# Mutating a nanobody against a DUF4258 protein

The starting design is a nanobody (VHH) that sets all three CDR loops against the strands and loops of its target, a DUF4258 domain-containing protein from Chloroflexota. Every structure here is predicted, and every verdict on binding is computed from those models, not measured.

Target sequence: MQIIYTRHARQRMKKRKVTTKQVEETLTYPDKVEPGDNGGDIAIRRYGGREVRVIYGEPEENNYVVYTVIKPRIR

Starting nanobody: QVQLVESGGGLVQTGDSLRLSCAASGRTRRIQKLGWFRQAPGKERELVAAISRKIDISYYADFAKGRFTISRDNAKNMLYLRMSSLKPEDTAVYYCAASTSFSRDDGTVEYDYWGQGTQVTVSS

In silico complex, binder last:
Amino acid sequence: MQIIYTRHARQRMKKRKVTTKQVEETLTYPDKVEPGDNGGDIAIRRYGGREVRVIYGEPEENNYVVYTVIKPRIR
Amino acid sequence: QVQLVESGGGLVQTGDSLRLSCAASGRTRRIQKLGWFRQAPGKERELVAAISRKIDISYYADFAKGRFTISRDNAKNMLYLRMSSLKPEDTAVYYCAASTSFSRDDGTVEYDYWGQGTQVTVSS
Repeated sequence: MQIIYTRHARQRMKKRKVTTKQVEETLTYPDKVEPGDNGGDIAIRRYGGREVRVIYGEPEENNYVVYTVIKPRIR
Repeated sequence: QVQLVESGGGLVQTGDSLRLSCAASGRTRRIQKLGWFRQAPGKERELVAAISRKIDISYYADFAKGRFTISRDNAKNMLYLRMSSLKPEDTAVYYCAASTSFSRDDGTVEYDYWGQGTQVTVSS
């Protein structure tokens, strides 16, 4: 598995305190995956009272491009 | 776009085994979950088994447990259903289905793409 992070993704990970390990876990063992807008997908994994959402593309099998991350509260 | 084509249906006798295949083509990397459904005349379509495309997780209807096995070969974009100890009650059209969504917690994910179906008939 190879993961490329866009500049925007790295900035959001720093701001929202999402680690590369959490992104890797979310992509390889998600709780949910949903289609995203504009051709990307959203992998979702729970971390306590929050979830990590990874917005990504998969241009080749098991090669990922992470466009951004979101860390909302679970309600 | 995803296209699904089933094969392997036919007429068999009670107690026989049969293997169904489903070939997927198109945007197959968007698929997150694959499933087999069946519909007998006069009945609603029902889930037989489902499998995550990426994680090693499968789901089975109660009637299928112990008799049917779902599997996949992602390199070949194939989904399989091995059916054993077949009964007349298993007579139905069997459909391959694919979803762009996956949820670990339940099997209520809607399926976006459907094959044309393959007839399985189990005689007494």

Numbering runs sequentially along each chain, not by an antibody scheme. In CDR1, R29 lies along target E58 to E60, R30 pairs with target D41, and Q32 rests on target V33. In CDR2, R53 and K54 form salt bridges with target E61 and E58, respectively. In CDR3, F102 and R104 make backbone-to-backbone hydrogen bonds with target V33 and D31. This nanobody is the first working design.

## Round 1: I57→V + S103→I

What comes of a smaller side chain in CDR2 and a branched, nonpolar one in CDR3?

The pair is predicted to impair binding severely and is dropped. Binder I57 has no steady contact, while S103 only grazes target D31 and K32. The variant cannot be placed reliably; isoleucine may suit those charged neighbours poorly, though either mutation could be responsible.

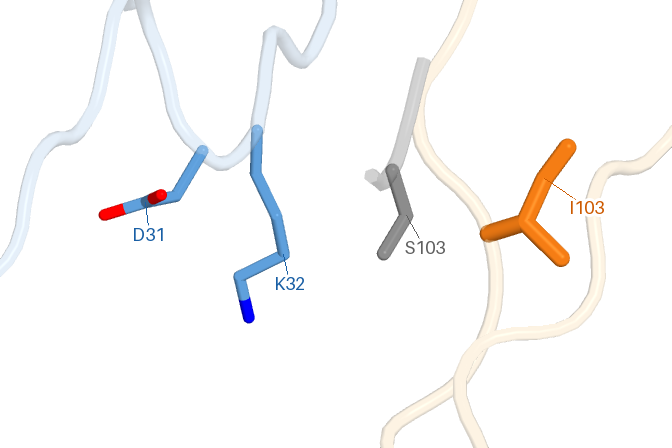
S103→I overlaid on the earlier pose near target D31 and K32, with the old side chain gray, the new one orange and target residues blue. In every panel, a dashed line is a polar contact in that particular model; the text follows the consensus of the predictions, so the two can differ.

## Round 2: R104→K + D105→L

How does CDR3 respond to lysine for arginine and leucine for aspartate?

Predicted binding is greatly impaired, so the starting design stays. Binder R104 hydrogen-bonds to target Y29, P30 and D31 and forms a salt bridge with the last, while D105 pairs with target R46. No dependable pose emerges. Lysine keeps the charge but may miss arginine's spread of hydrogen bonds, and leucine cannot form a salt bridge.

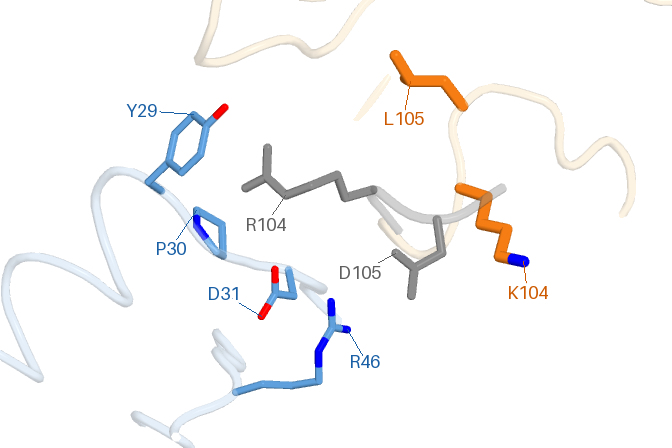
R104→K + D105→L overlaid on the earlier pose, with target Y29, P30, D31 and R46.

## Round 3: T100→R + S103→D

What if two small polar residues in CDR3 take opposite charges?

This is predicted to improve binding, and the variant becomes the working design. Both old side chains only skim the target. Now R100 lies against target P35 and D103 against target K32, although binder I55 loses touch with target P30. Arginine's reach and aspartate's charge beside a lysine are both plausible contributors.

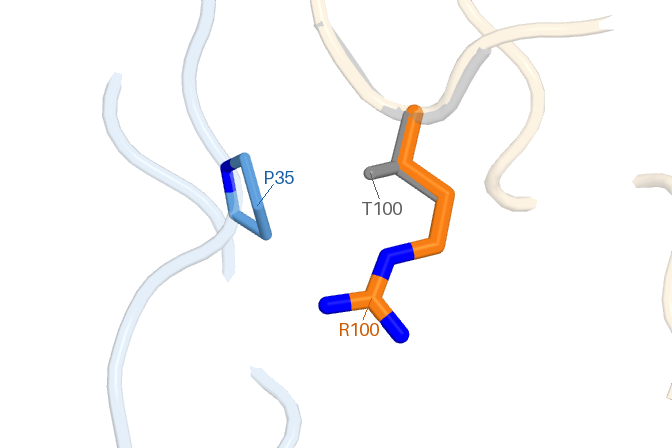
T100→R beside target P35.

## Round 4: F102→R + R104→Y

What follows when CDR3 has its arginine at 102 and an aromatic ring at 104?

The models predict badly impaired binding, and neither mutation is kept. Binder F102 covers target D31, K32 and V33, while R104 holds its salt bridge to target D31. With no trustworthy pose for the variant, the likely costs are the lost ring at 102 and the lost charge at 104.

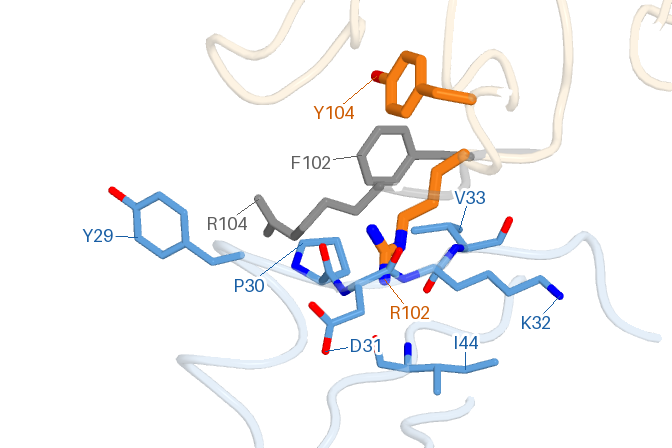
F102→R + R104→Y overlaid on the earlier pose, with target Y29 through V33 and I44.

## Round 5: K54→D + F102→I

How does a charge reversal in CDR2 combine with an isoleucine in CDR3?

Together they are predicted to impair binding sharply and are set aside. Binder K54 pairs with target E58 and hydrogen-bonds to target Y64, so aspartate would probably face repulsion. Isoleucine may also cover target D31 to V33 less well than a flat ring. The variant's placement is too uncertain to check either idea.

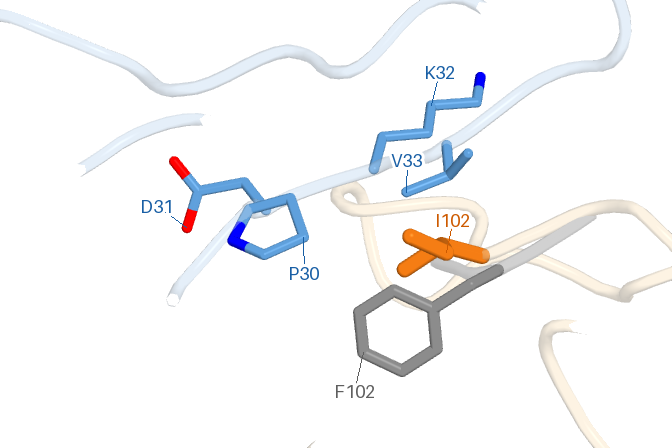
F102→I overlaid on the earlier pose, with target P30, D31, K32 and V33.

## Round 6: R29→N + I55→T

What do smaller, neutral polar residues do in CDR1 and CDR2?

They are predicted to impair binding, leaving the working design unchanged. Binder N29 keeps the hydrogen bond to the target E58 backbone but loses arginine's packing against E58 and E60. Position 55 gives up target Y29 and merely brushes T28. Binder R104 also loses its salt bridge to target D31, suggesting effects beyond the mutated sites.

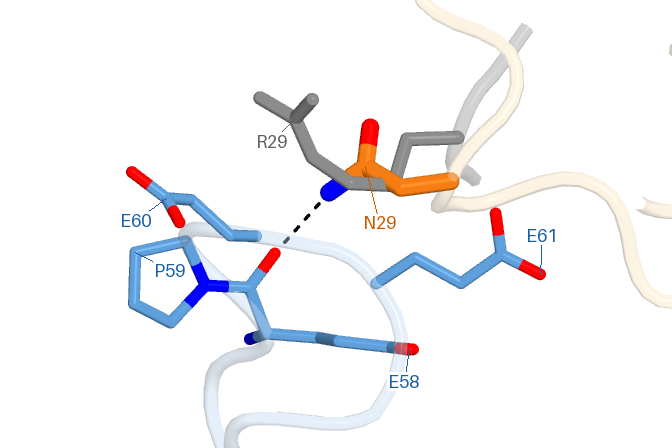
R29→N beside target E58, P59, E60 and E61.

## Round 7: R29→L + S101→R

What happens when CDR1 trades an arginine for leucine and CDR3 gains an arginine?

Predicted binding improves, and both mutations are carried forward. Binder L29 gives up the hydrogen bond to target E58 and settles against E60 and E61. R101 leans on target P35, which serine hardly reaches. Binder R53 also gains a salt bridge to target E58, and I55 and F102 meet target P30, while R30 loses contacts with target G39 and G40. The added packing may outweigh those losses.

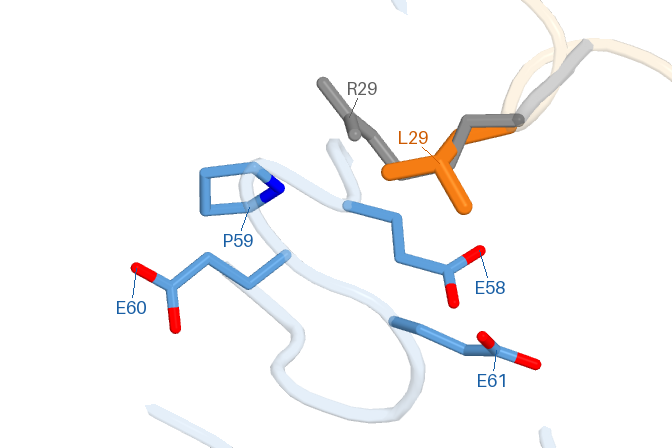
R29→L beside target E58, P59, E60 and E61.

## Round 8: Q32→H + D106→T

How does the design fare with histidine in CDR1 and one less acid in CDR3?

Binding is predicted to be heavily impaired, and the pair is discarded. Binder Q32 rests on target V33, whereas D106 has no regular partner. The variant finds no convincing pose. A rigid ring may fit poorly where glutamine sits, or D106 may help shape its own loop.

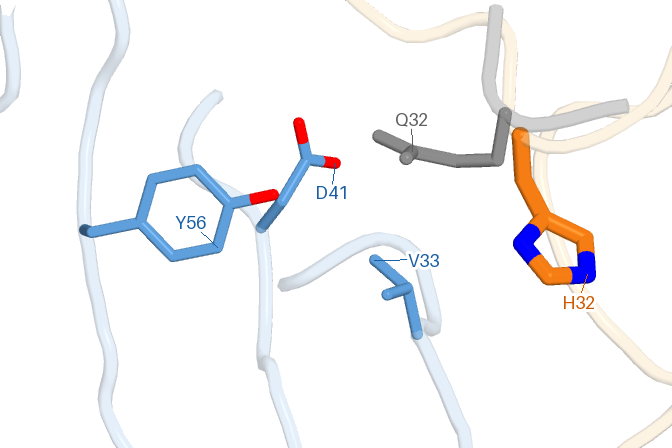
Q32→H overlaid on the earlier pose, with target V33, D41 and Y56.

## Round 9: L29→N + K54→N

What does asparagine bring to both CDR1 and CDR2?

The change is predicted to impair binding and is not kept. Binder N29 exchanges packing against target E60 and E61 for a hydrogen bond to the E58 backbone. N54 loses lysine's links to target E58 and Y64, and binder R53 also releases E58. A new salt bridge from binder D105 to target R46 apparently cannot compensate.

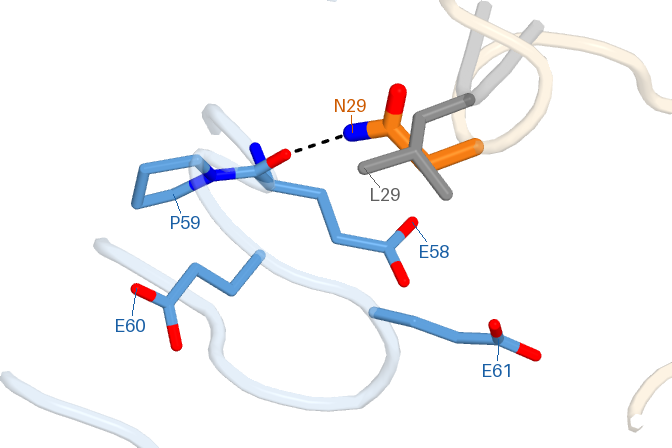
L29→N beside target E58, P59, E60 and E61.

## Round 10: F102→L + R104→Y

And if CDR3 carries leucine at 102 with tyrosine at 104?

A large impairment of binding is predicted, so the working design stands. Binder F102 spans target P30 to V33, and R104 bonds to target P30 and D31. The variant has no reliable placement. Keeping 102 nonpolar does not rescue the tyrosine design, though the two mutations cannot be judged separately.

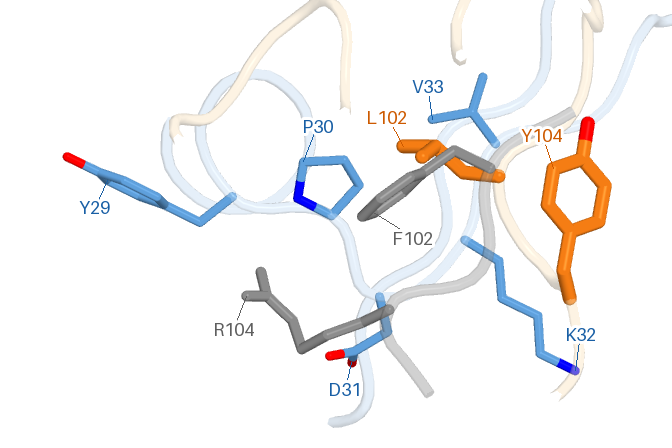
F102→L + R104→Y overlaid on the earlier pose, with target Y29 through V33.

## Round 11: L29→F + R104→Y

What if that tyrosine comes instead with phenylalanine in CDR1?

This too is predicted to impair binding greatly and is dropped. Binder Y104 keeps its backbone hydrogen bond and packing with target D31, but loses the salt bridge and the bond to target P30. F29 leaves target E60 and E61 and only grazes E58. Backbone pairing at 104 seems insufficient, although the lost CDR1 packing may share the blame.

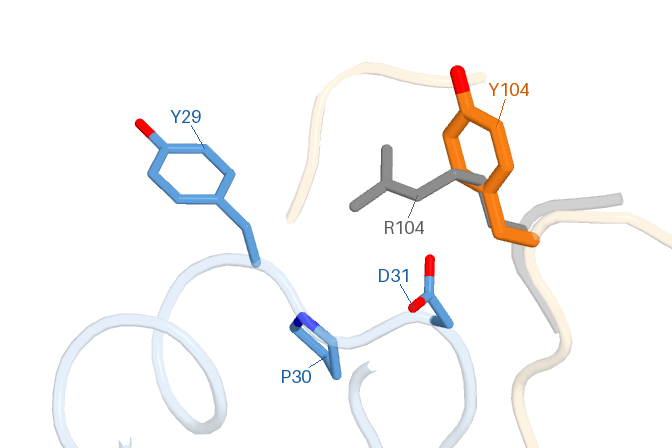
R104→Y beside target Y29, P30 and D31.

## Round 12: L29→F + R53→F

How do phenylalanines in both CDR1 and CDR2 fare?

Modelled binding is strongly impaired, and neither is retained. Binder F29 lies against target E58 and E61, where leucine meets E60 and E61. F53 loses arginine's salt bridge to target E58 and finds no lasting contact. Removing a positive charge beside this acidic loop is a likely cost.

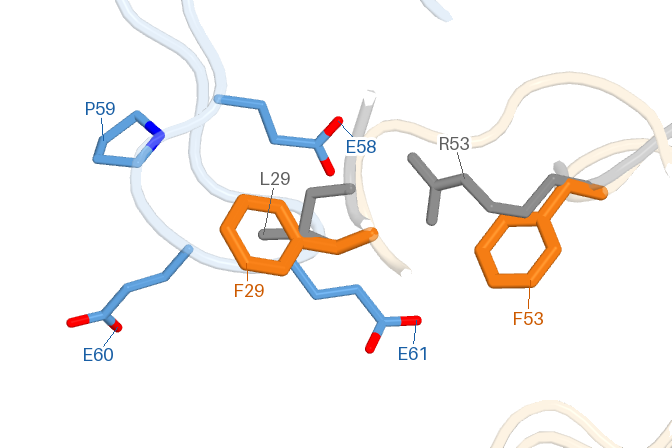
L29→F + R53→F beside target E58, P59, E60 and E61.

## Round 13: Q32→L + D103→E

What results from a nonpolar residue in CDR1 and a longer acid in CDR3?

These mutations are predicted to impair binding severely and go no further. Binder Q32 contacts target V33, and D103 forms a salt bridge with target K32. The variant's pose is unresolved, so the contacts offer no firm explanation; polarity at 32 or side-chain length at 103 may matter.

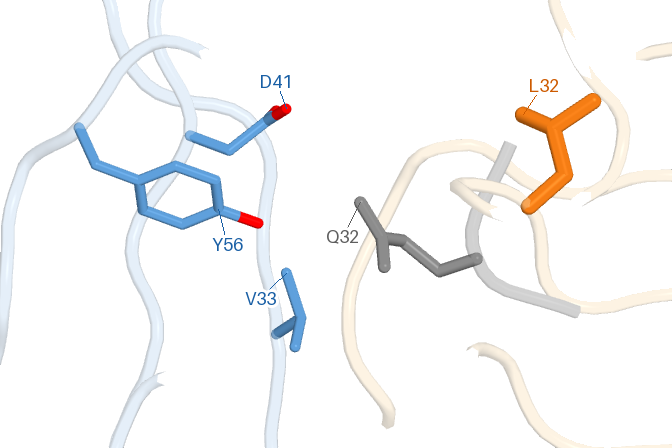
Q32→L overlaid on the earlier pose, with target V33, D41 and Y56.

## Round 14: K33→L + I55→L

What is the effect of placing leucines in CDR1 and CDR2?

They are predicted to improve binding and join the working design. Binder position 33 has no steady target contact before or after. L55 only skims target T28 to P30, whereas isoleucine sits against P30. Binder R30 regains a hydrogen bond to the target G40 backbone, while R53 loses target E58. These contacts do not clearly explain the gain.

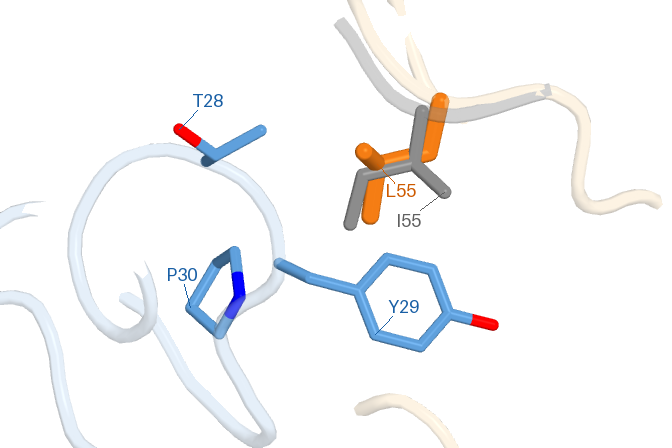
I55→L beside target T28, Y29 and P30.

## Round 15: L29→S + D103→W

What about a small serine in CDR1 with a bulky tryptophan in CDR3?

The prediction is greatly impaired binding, so both are rejected. Binder L29 rests against target E60 and E61, and D103 against target K32. No credible pose is found. Serine probably offers too little packing surface, while tryptophan removes the charge and may crowd the target strand.

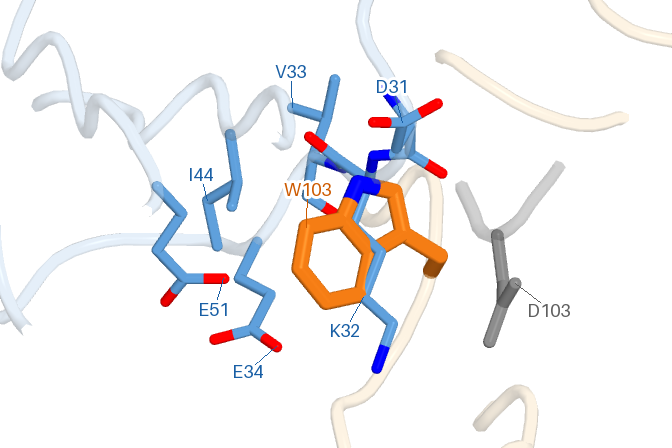
D103→W overlaid on the earlier pose, with target D31 through E34, I44 and E51.

## Round 16: R30→Y + D103→S

What happens with tyrosine in CDR1 and the original serine back in CDR3?

The combination is predicted to impair binding and is not adopted. Binder R30 hydrogen-bonds to the backbone of target G39 and G40 and pairs with D41; tyrosine merely brushes G39. S103 has only a glancing contact with target K32, which aspartate sits against. New salt bridges from binder R53 to target E58 and binder R100 to target D41 apparently fall short of replacing these interactions.

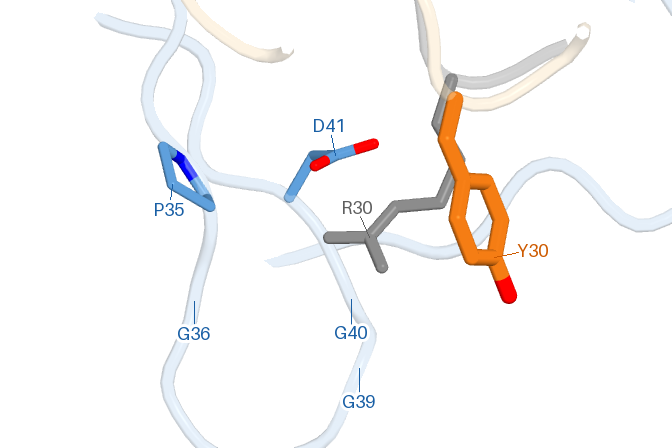
R30→Y beside target P35, G36, G39, G40 and D41.

## R29→L + K33→L + I55→L + T100→R + S101→R + S103→D

The best design overall comes from round 14 and includes the mutations of rounds 3 and 7. Together they are predicted to improve binding greatly over the start, with a confidently modelled interface.

Final nanobody: QVQLVESGGGLVQTGDSLRLSCAASGRTLRIQLLGWFRQAPGKERELVAAISRKLDISYYADFAKGRFTISRDNAKNMLYLRMSSLKPEDTAVYYCAASRRFDRDDGTVEYDYWGQGTQVTVSS

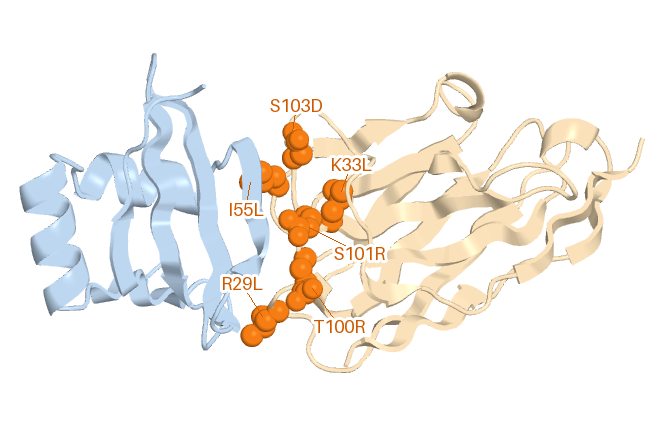
The whole final complex, with the target pale blue, the binder pale orange and side chains that differ from the start as orange spheres.

## What this target wants from a binder

The predictions favor a CDR3 that pairs its backbone with target D31 and V33, with phenylalanine at 102 covering that stretch and arginine at 104 meeting the charge of D31. They also favor a short acid at 103 beside target K32, and arginines at 100 and 101 against target P35.

Around this core, the favored designs answer acidic patches with positive side chains: binder R30 for target D41, and binder R53 and K54 for target E61 and E58. Leucine at 29 supplies packing along the acidic loop, and glutamine at 32 sits against target V33. Leucines at 33 and 55 accompany a predicted gain without an evident contact to explain it.

The models argue against removing those positive charges, replacing binder F102 or Q32, putting large nonpolar groups at 103, or assuming that a similar residue is a safe substitute. Because every round changes two positions, each single-residue preference remains an inference.